# Side-chain swaps in a nanobody against a Bosea DUF768 protein

The target is a DUF768 domain-containing protein from unclassified Bosea.

Target sequence: MMSERAISFVEFWLIDRIKPDVFHDEEGPAERNKYLAGQLILDAGSAGIQPHEIEEEYPDLNRTIAEAMEEAADEEAKRAILEDE

Starting nanobody, numbered sequentially along the chain: EVQLVESGGGVVQPGGSLRLSCAASGFRSFLGAMYWYRQAAGIERELIASIIAGVLTDYADSVKGRFTISRDNSENTMYLQMNSLRAEDTGLYYCVKAGLLAILLGGIEDFSHWGQGTLVTVSS

Here is the predicted structure of the unmutated complex.
Amino acid sequence: MMSERAISFVEFWLIDRIKPDVFHDEEGPAERNKYLAGQLILDAGSAGIQPHEIEEEYPDLNRTIAEAMEEAADEEAKRAILEDE
Amino acid sequence: EVQLVESGGGVVQPGGSLRLSCAASGFRSFLGAMYWYRQAAGIERELIASIIAGVLTDYADSVKGRFTISRDNSENTMYLQMNSLRAEDTGLYYCVKAGLLAILLGGIEDFSHWGQGTLVTVSS
């Protein structure tokens, strides 16, 4: 059965963490994404969402985060071009 | 290559039903929000349905109770079930996808990806 609370938690959690300054992490994207995945699981646990609920919806959470960050970076670049008129 | 392809439009009598589909391809991420907009002749585009984070749905008053938005994340496809169609529902229906950053920063119409639209005609 799909866990709507796990899906909602992950997406809104990521919205809070894809701010523009995150795109320029000096430790590298792979290490940052691994850190974010760990923090997501801990924060979900504090909200009563078990790791299995997230794993069922996102079997490769690191990849899910990586893809979201790459898409956000692409959009940030497009916004910078348009805003420079 | 990022693409949104709408399908399912057509001619239907008042009171009839249609199911629109929007297939998304080439996107890096399935996360974010998807929307249906419609544009009737001589009128600005109107936001009629949204689905955010795959679960949070909202509708324009003009379609509430008659239209249902849904999303199949496994196939990256969004649907709009349209029941009890009326002549005023006639128009070009657009699928729109916004990533997480567009949700955070706004500007969805300017910073989202748009399909080319599918025509719905409700006439007797």

All structures and binding changes here are computed from modelled interfaces, not measured.

1. What happens with L31R and G32Y together in the nanobody's CDR1 loop? Leu31 rests against target Glu11, and Gly32 hydrogen-bonds to it through the backbone. Result: the mutant ranks far worse than the starting design, which remains the incumbent. The model cannot place it reliably, and neither swap can be blamed individually.

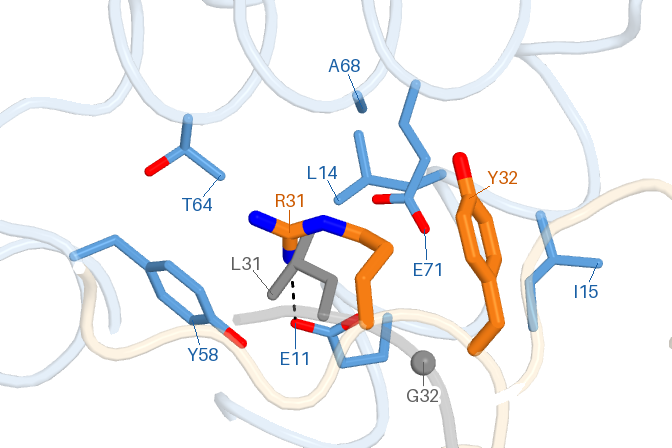
L31R and G32Y near target Glu11, Leu14 and Ile15, with old side chains gray, new ones orange and target residues blue. Here and below, any dashes link polar atoms that lie close in one sampled model; some don't hold up in repeat predictions, and the text doesn't count them.

2. What does H113W do in CDR3, where the binder's His113 only grazes target Lys78? Result: it is predicted to weaken binding. No dependable pose emerges, so the contacts leave the loss unexplained.

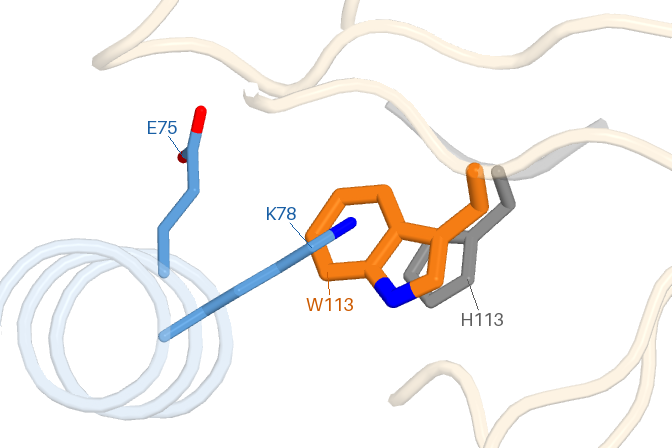
H113W beside target Glu75 and Lys78.

3. How does L31R fare alone, replacing the leucine that leans on target Glu11? Result: the mutant is far less likely to bind, by the model, and its placement is uncertain. Arginine might seem a natural partner for glutamate, but its length or charge apparently does not suit this spot.

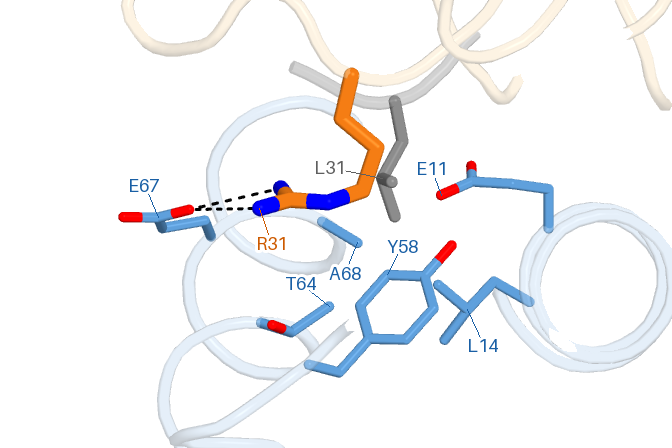
L31R with target Glu11, Leu14 and Tyr58.

4. What comes of A102S, which adds a hydroxyl to a CDR3 residue whose backbone hydrogen-bonds to target Glu75? Result: the swap is predicted to be tolerated, ranking about level, and the incumbent stays. Serine keeps that bond and adds its own to Glu75, while binder Ile52 loses touch with target Phe12. The new bond may gain little over bonding to water.

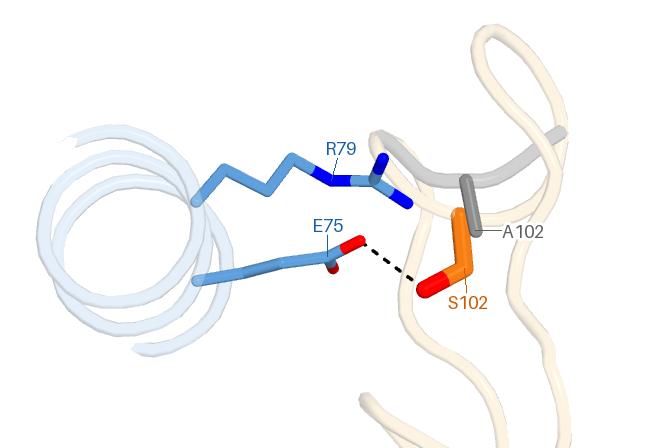
A102S beside target Glu75 and Arg79.

5. What if L31N puts a small, neutral amide in place of the leucine against target Glu11? Result: it is predicted to be very damaging. With no trustworthy pose the reason is a guess, but positive charge cannot be the only problem at this position.

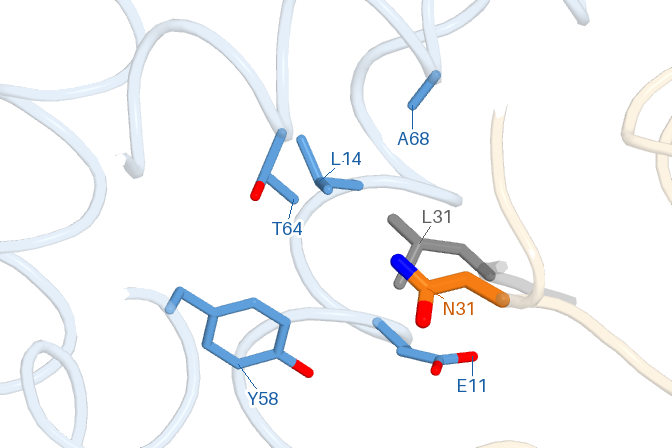
L31N laid onto the incumbent's pose, near target Glu11, Leu14 and Tyr58.

6. And L31Q, which offers target Glu11 a longer amide instead of that leucine? Result: the mutant ranks far worse, with no settled pose. Arginine, asparagine and glutamine are all polar, which suggests that leucine's oily character matters, perhaps in shaping the loop.

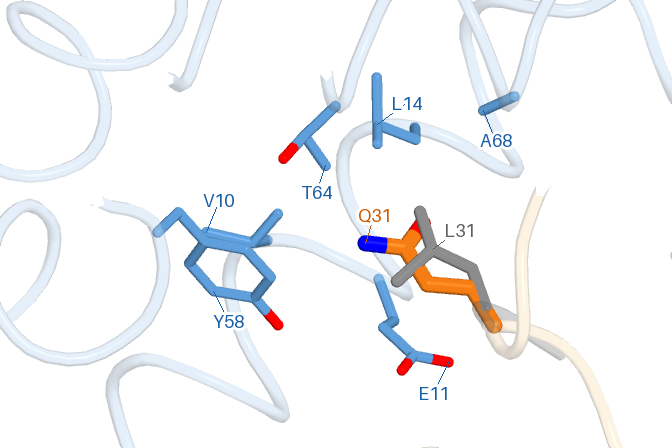
L31Q laid onto the incumbent's pose, near target Val10, Glu11 and Leu14.

7. What does G32L do to CDR1, where Gly32 offers target Glu11 only a backbone hydrogen bond? Result: it is predicted to strengthen binding, and the mutant becomes the incumbent. Leu32 keeps the bond and packs against target Glu11 and Ile15, while binder Phe30 gains contact with target Leu14, Thr64 and Ala68. The binder's Leu31, Ile52 and Val55 lose their packing on target Glu11, Phe12 and Glu4, respectively. Better coverage of the nonpolar surface of the target's helices probably outweighs those losses.

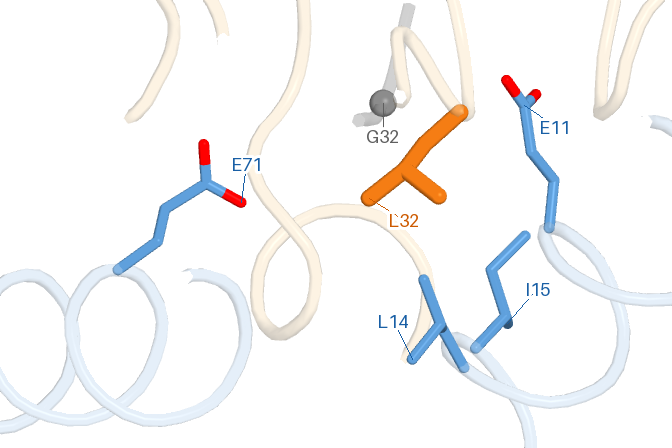
G32L with target Glu11, Leu14 and Ile15.

8. How do L105Y and G106Y fare together in CDR3? Leu105 lies against target Arg79, and the backbone of Gly106 hydrogen-bonds to the same residue. Result: the mutant is far more likely to bind, by the model, and both swaps join G32L in the incumbent. Tyr105 meets target Lys19 and Pro20. Tyr106 spreads across target Pro20, Glu75, Glu76 and Arg79 and hydrogen-bonds to Glu76. Elsewhere, binder Ile52 regains target Phe12, and binder Leu100 adds a backbone bond to target Glu71. The broad rings plausibly help by spanning a target loop and helix, though this mutant cannot divide the credit between them.

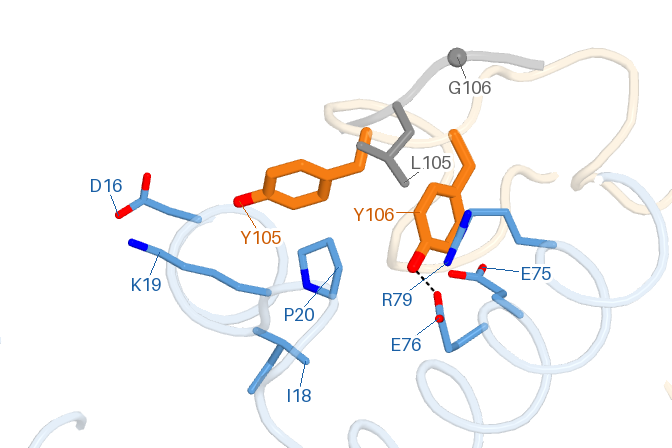
L105Y and G106Y among target Lys19, Pro20, Glu75, Glu76 and Arg79.

9. What about L100M with Y106Q? In CDR3, Leu100 nestles among target Leu14, Ile15, Ile18, Ala68 and Glu71, while Tyr106 links target Pro20 to the helix bearing Glu76. Result: the pair is predicted to weaken binding greatly. Met100 gives up target Ile15 and Ile18 while picking up Ala72, and Gln106 finds no lasting contact. Lost packing at either site could be responsible.

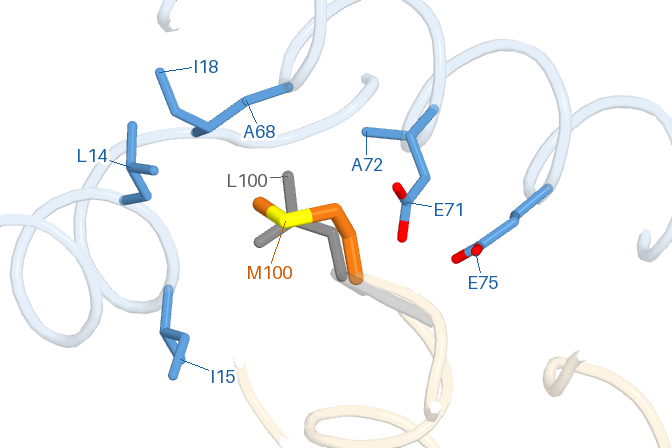
L100M with target Leu14, Ile15, Ile18, Ala68 and Ala72.

10. What follows from G99S, at a CDR3 glycine that just brushes target Glu71 and Glu75? Result: the mutant ranks far worse, and the model finds no convincing placement. Such light contacts do not explain the drop. The loop may need a backbone shape that glycine adopts easily, or lack room for a side chain.

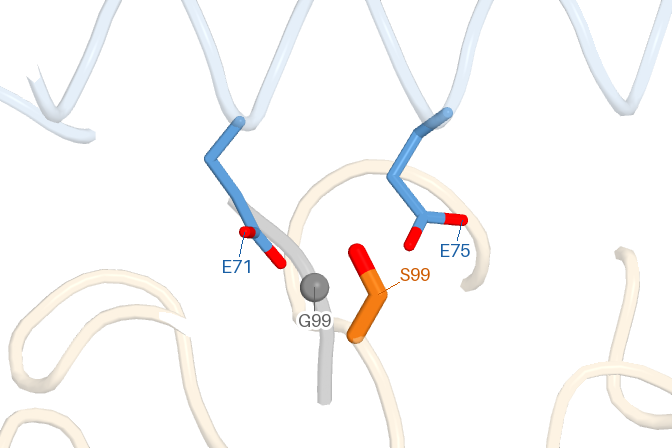
G99S beside target Glu71 and Glu75.

11. How does G99N do alongside L101Y? Gly99 skims target Glu71 and Glu75, and Leu101 touches target Ile18, Lys19, Pro20, Ala72 and Glu75. Result: the combination is predicted to be highly damaging. Asn99 packs against both glutamates and hydrogen-bonds to Glu75. Tyr101 shifts toward target Glu76 and Arg79, leaving Ile18, Lys19 and Ala72, and binder positions 100 and 101 lose their backbone bonds to Glu75. Either swap could be unseating the loop, despite the new contacts.

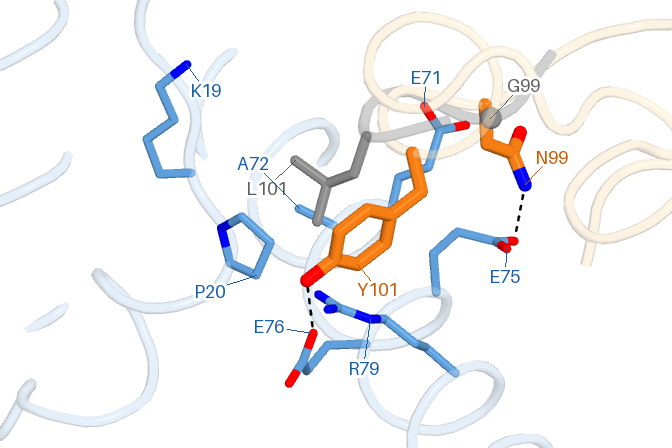
G99N and L101Y with target Pro20, Glu71, Glu75 and Arg79.

12. What happens when Y106G restores the original glycine, removing the ring that touches target Pro20, Glu75, Glu76 and Arg79? Result: the mutant is less likely to bind, by the model. Gly106 recovers its backbone bond to Arg79, but the ring's packing and the bond to Glu76 disappear. Since binder Tyr105 is still present, this isolates a predicted contribution from Tyr106.

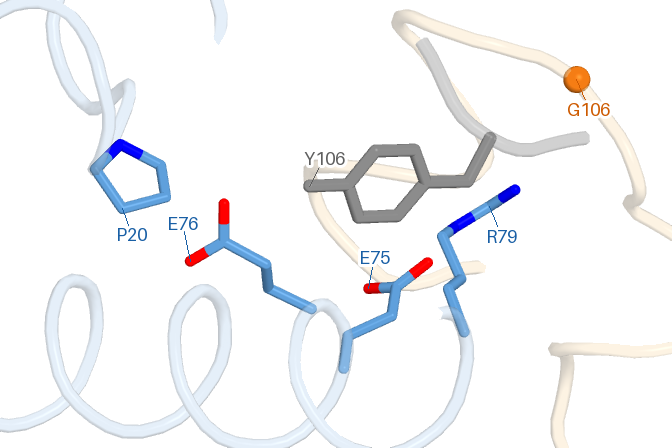
Y106G with target Pro20, Glu75, Glu76 and Arg79.

13. What does L100R do, putting a charge where leucine sits among target Leu14, Ile15, Ile18, Ala68 and Glu71? Result: it is predicted to weaken binding sharply. Arg100 lies along target Ile15 and Lys19 and hydrogen-bonds to the backbone of Ile15 and Ile18, abandoning Leu14, Ala68 and Glu71. The new bonds probably cannot repay the cost of vacating a largely nonpolar site.

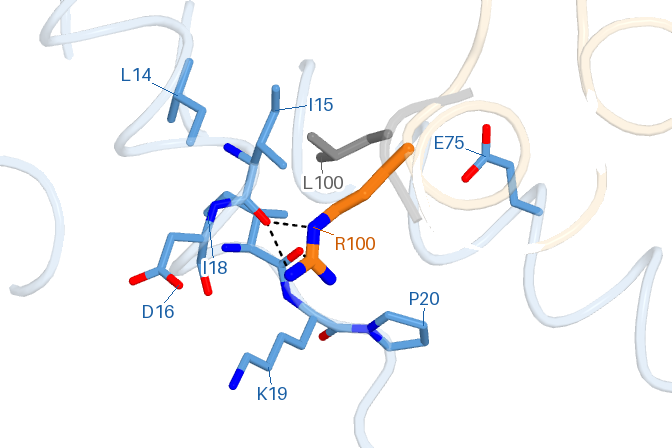
L100R near target Leu14, Ile15, Ile18 and Lys19.

14. How does V55W fare in CDR2, where Val55 contacts target Ser8 and Phe12? Result: the mutant ranks about the same, and the incumbent is kept. Trp55 makes only glancing contact with Ser8, suggesting that this position contributes little and has room to spare.

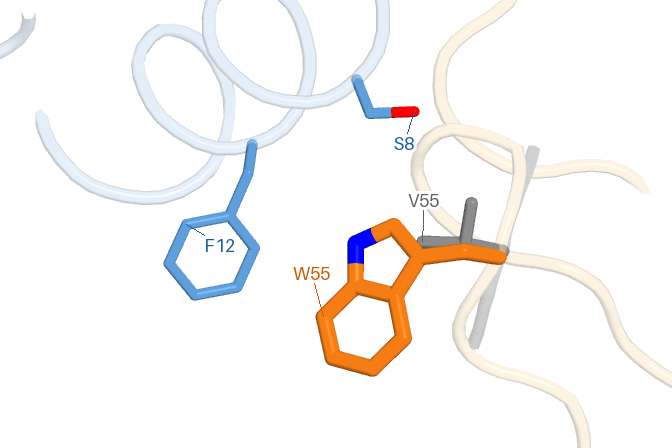
V55W beside target Ser8 and Phe12.

15. What about Y106S, which keeps a hydroxyl but drops the ring lying across target Pro20, Glu75, Glu76 and Arg79? Result: the swap is predicted to be damaging. Ser106 has no consistent partner, and although binder Tyr105 gains target Arg79, binder Leu101 and Leu104 lose target Lys19 and Ile15, respectively. Serine seems too short to stand in for tyrosine.

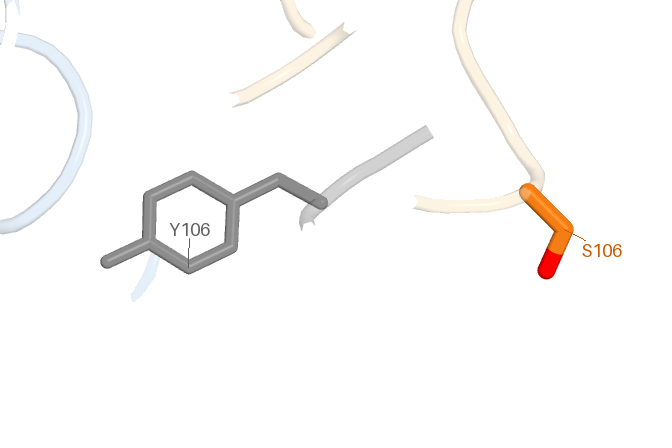
Y106S, with the incumbent laid onto the mutant's pose.

16. What do F30Y and G99P do together? In CDR1, Phe30 sits against target Glu11, Leu14, Thr64, Glu67 and Ala68, while Gly99 in CDR3 scarcely reaches target Glu71 and Glu75. Result: the mutant ranks far worse and has no reliable pose. Rigid proline may distort CDR3, or the added hydroxyl may crowd the ring's site, but the effects cannot be separated.

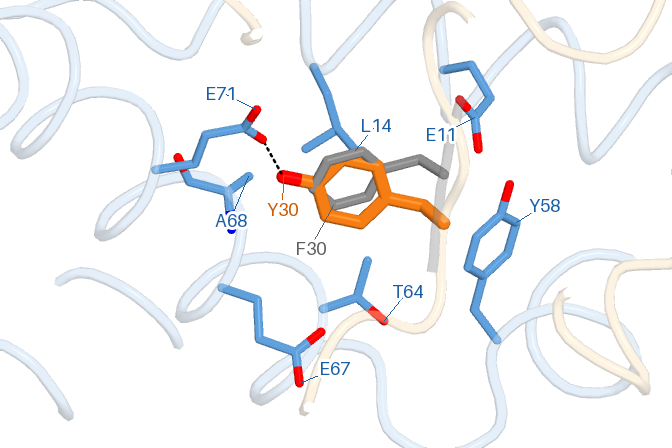
F30Y among target Glu11, Leu14, Thr64, Glu67 and Ala68.

The best design overall is mutant 8, carrying G32L, L105Y and G106Y. It ranks far better than the start, and its interface is predicted with confidence.

Final sequence: EVQLVESGGGVVQPGGSLRLSCAASGFRSFLLAMYWYRQAAGIERELIASIIAGVLTDYADSVKGRFTISRDNSENTMYLQMNSLRAEDTGLYYCVKAGLLAILYYGIEDFSHWGQGTLVTVSS

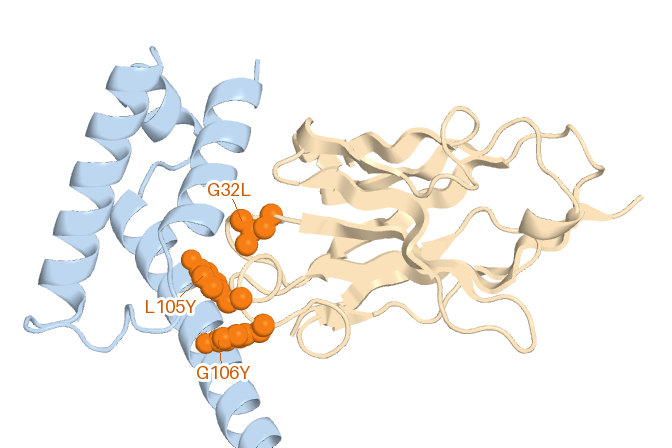
The final complex, with the target pale blue, the binder pale orange and the side chains changed by G32L, L105Y and G106Y as orange spheres.

For this target, the predictions favor nonpolar side chains over its Leu14, Ile15, Ile18 and Ala68, supplied by the binder's Phe30, Leu32, Leu100 and Leu101. Backbone hydrogen bonds to target Glu11, Glu71 and Glu75 surround that patch, and binder Arg71 and Lys97 form salt bridges with target Glu11 and Glu71, respectively. They also favor tyrosine at binder position 106, large enough to reach both target Pro20 and Glu76. The neighboring binder Tyr105 belongs to the favored pair but is never tested alone.

In the binder, the predictions argue against polar residues at 31, arginine at 100, smaller side chains at 106 and replacing Gly99. Serine at 102 and tryptophan at 55 are tolerated, but bring no predicted gain.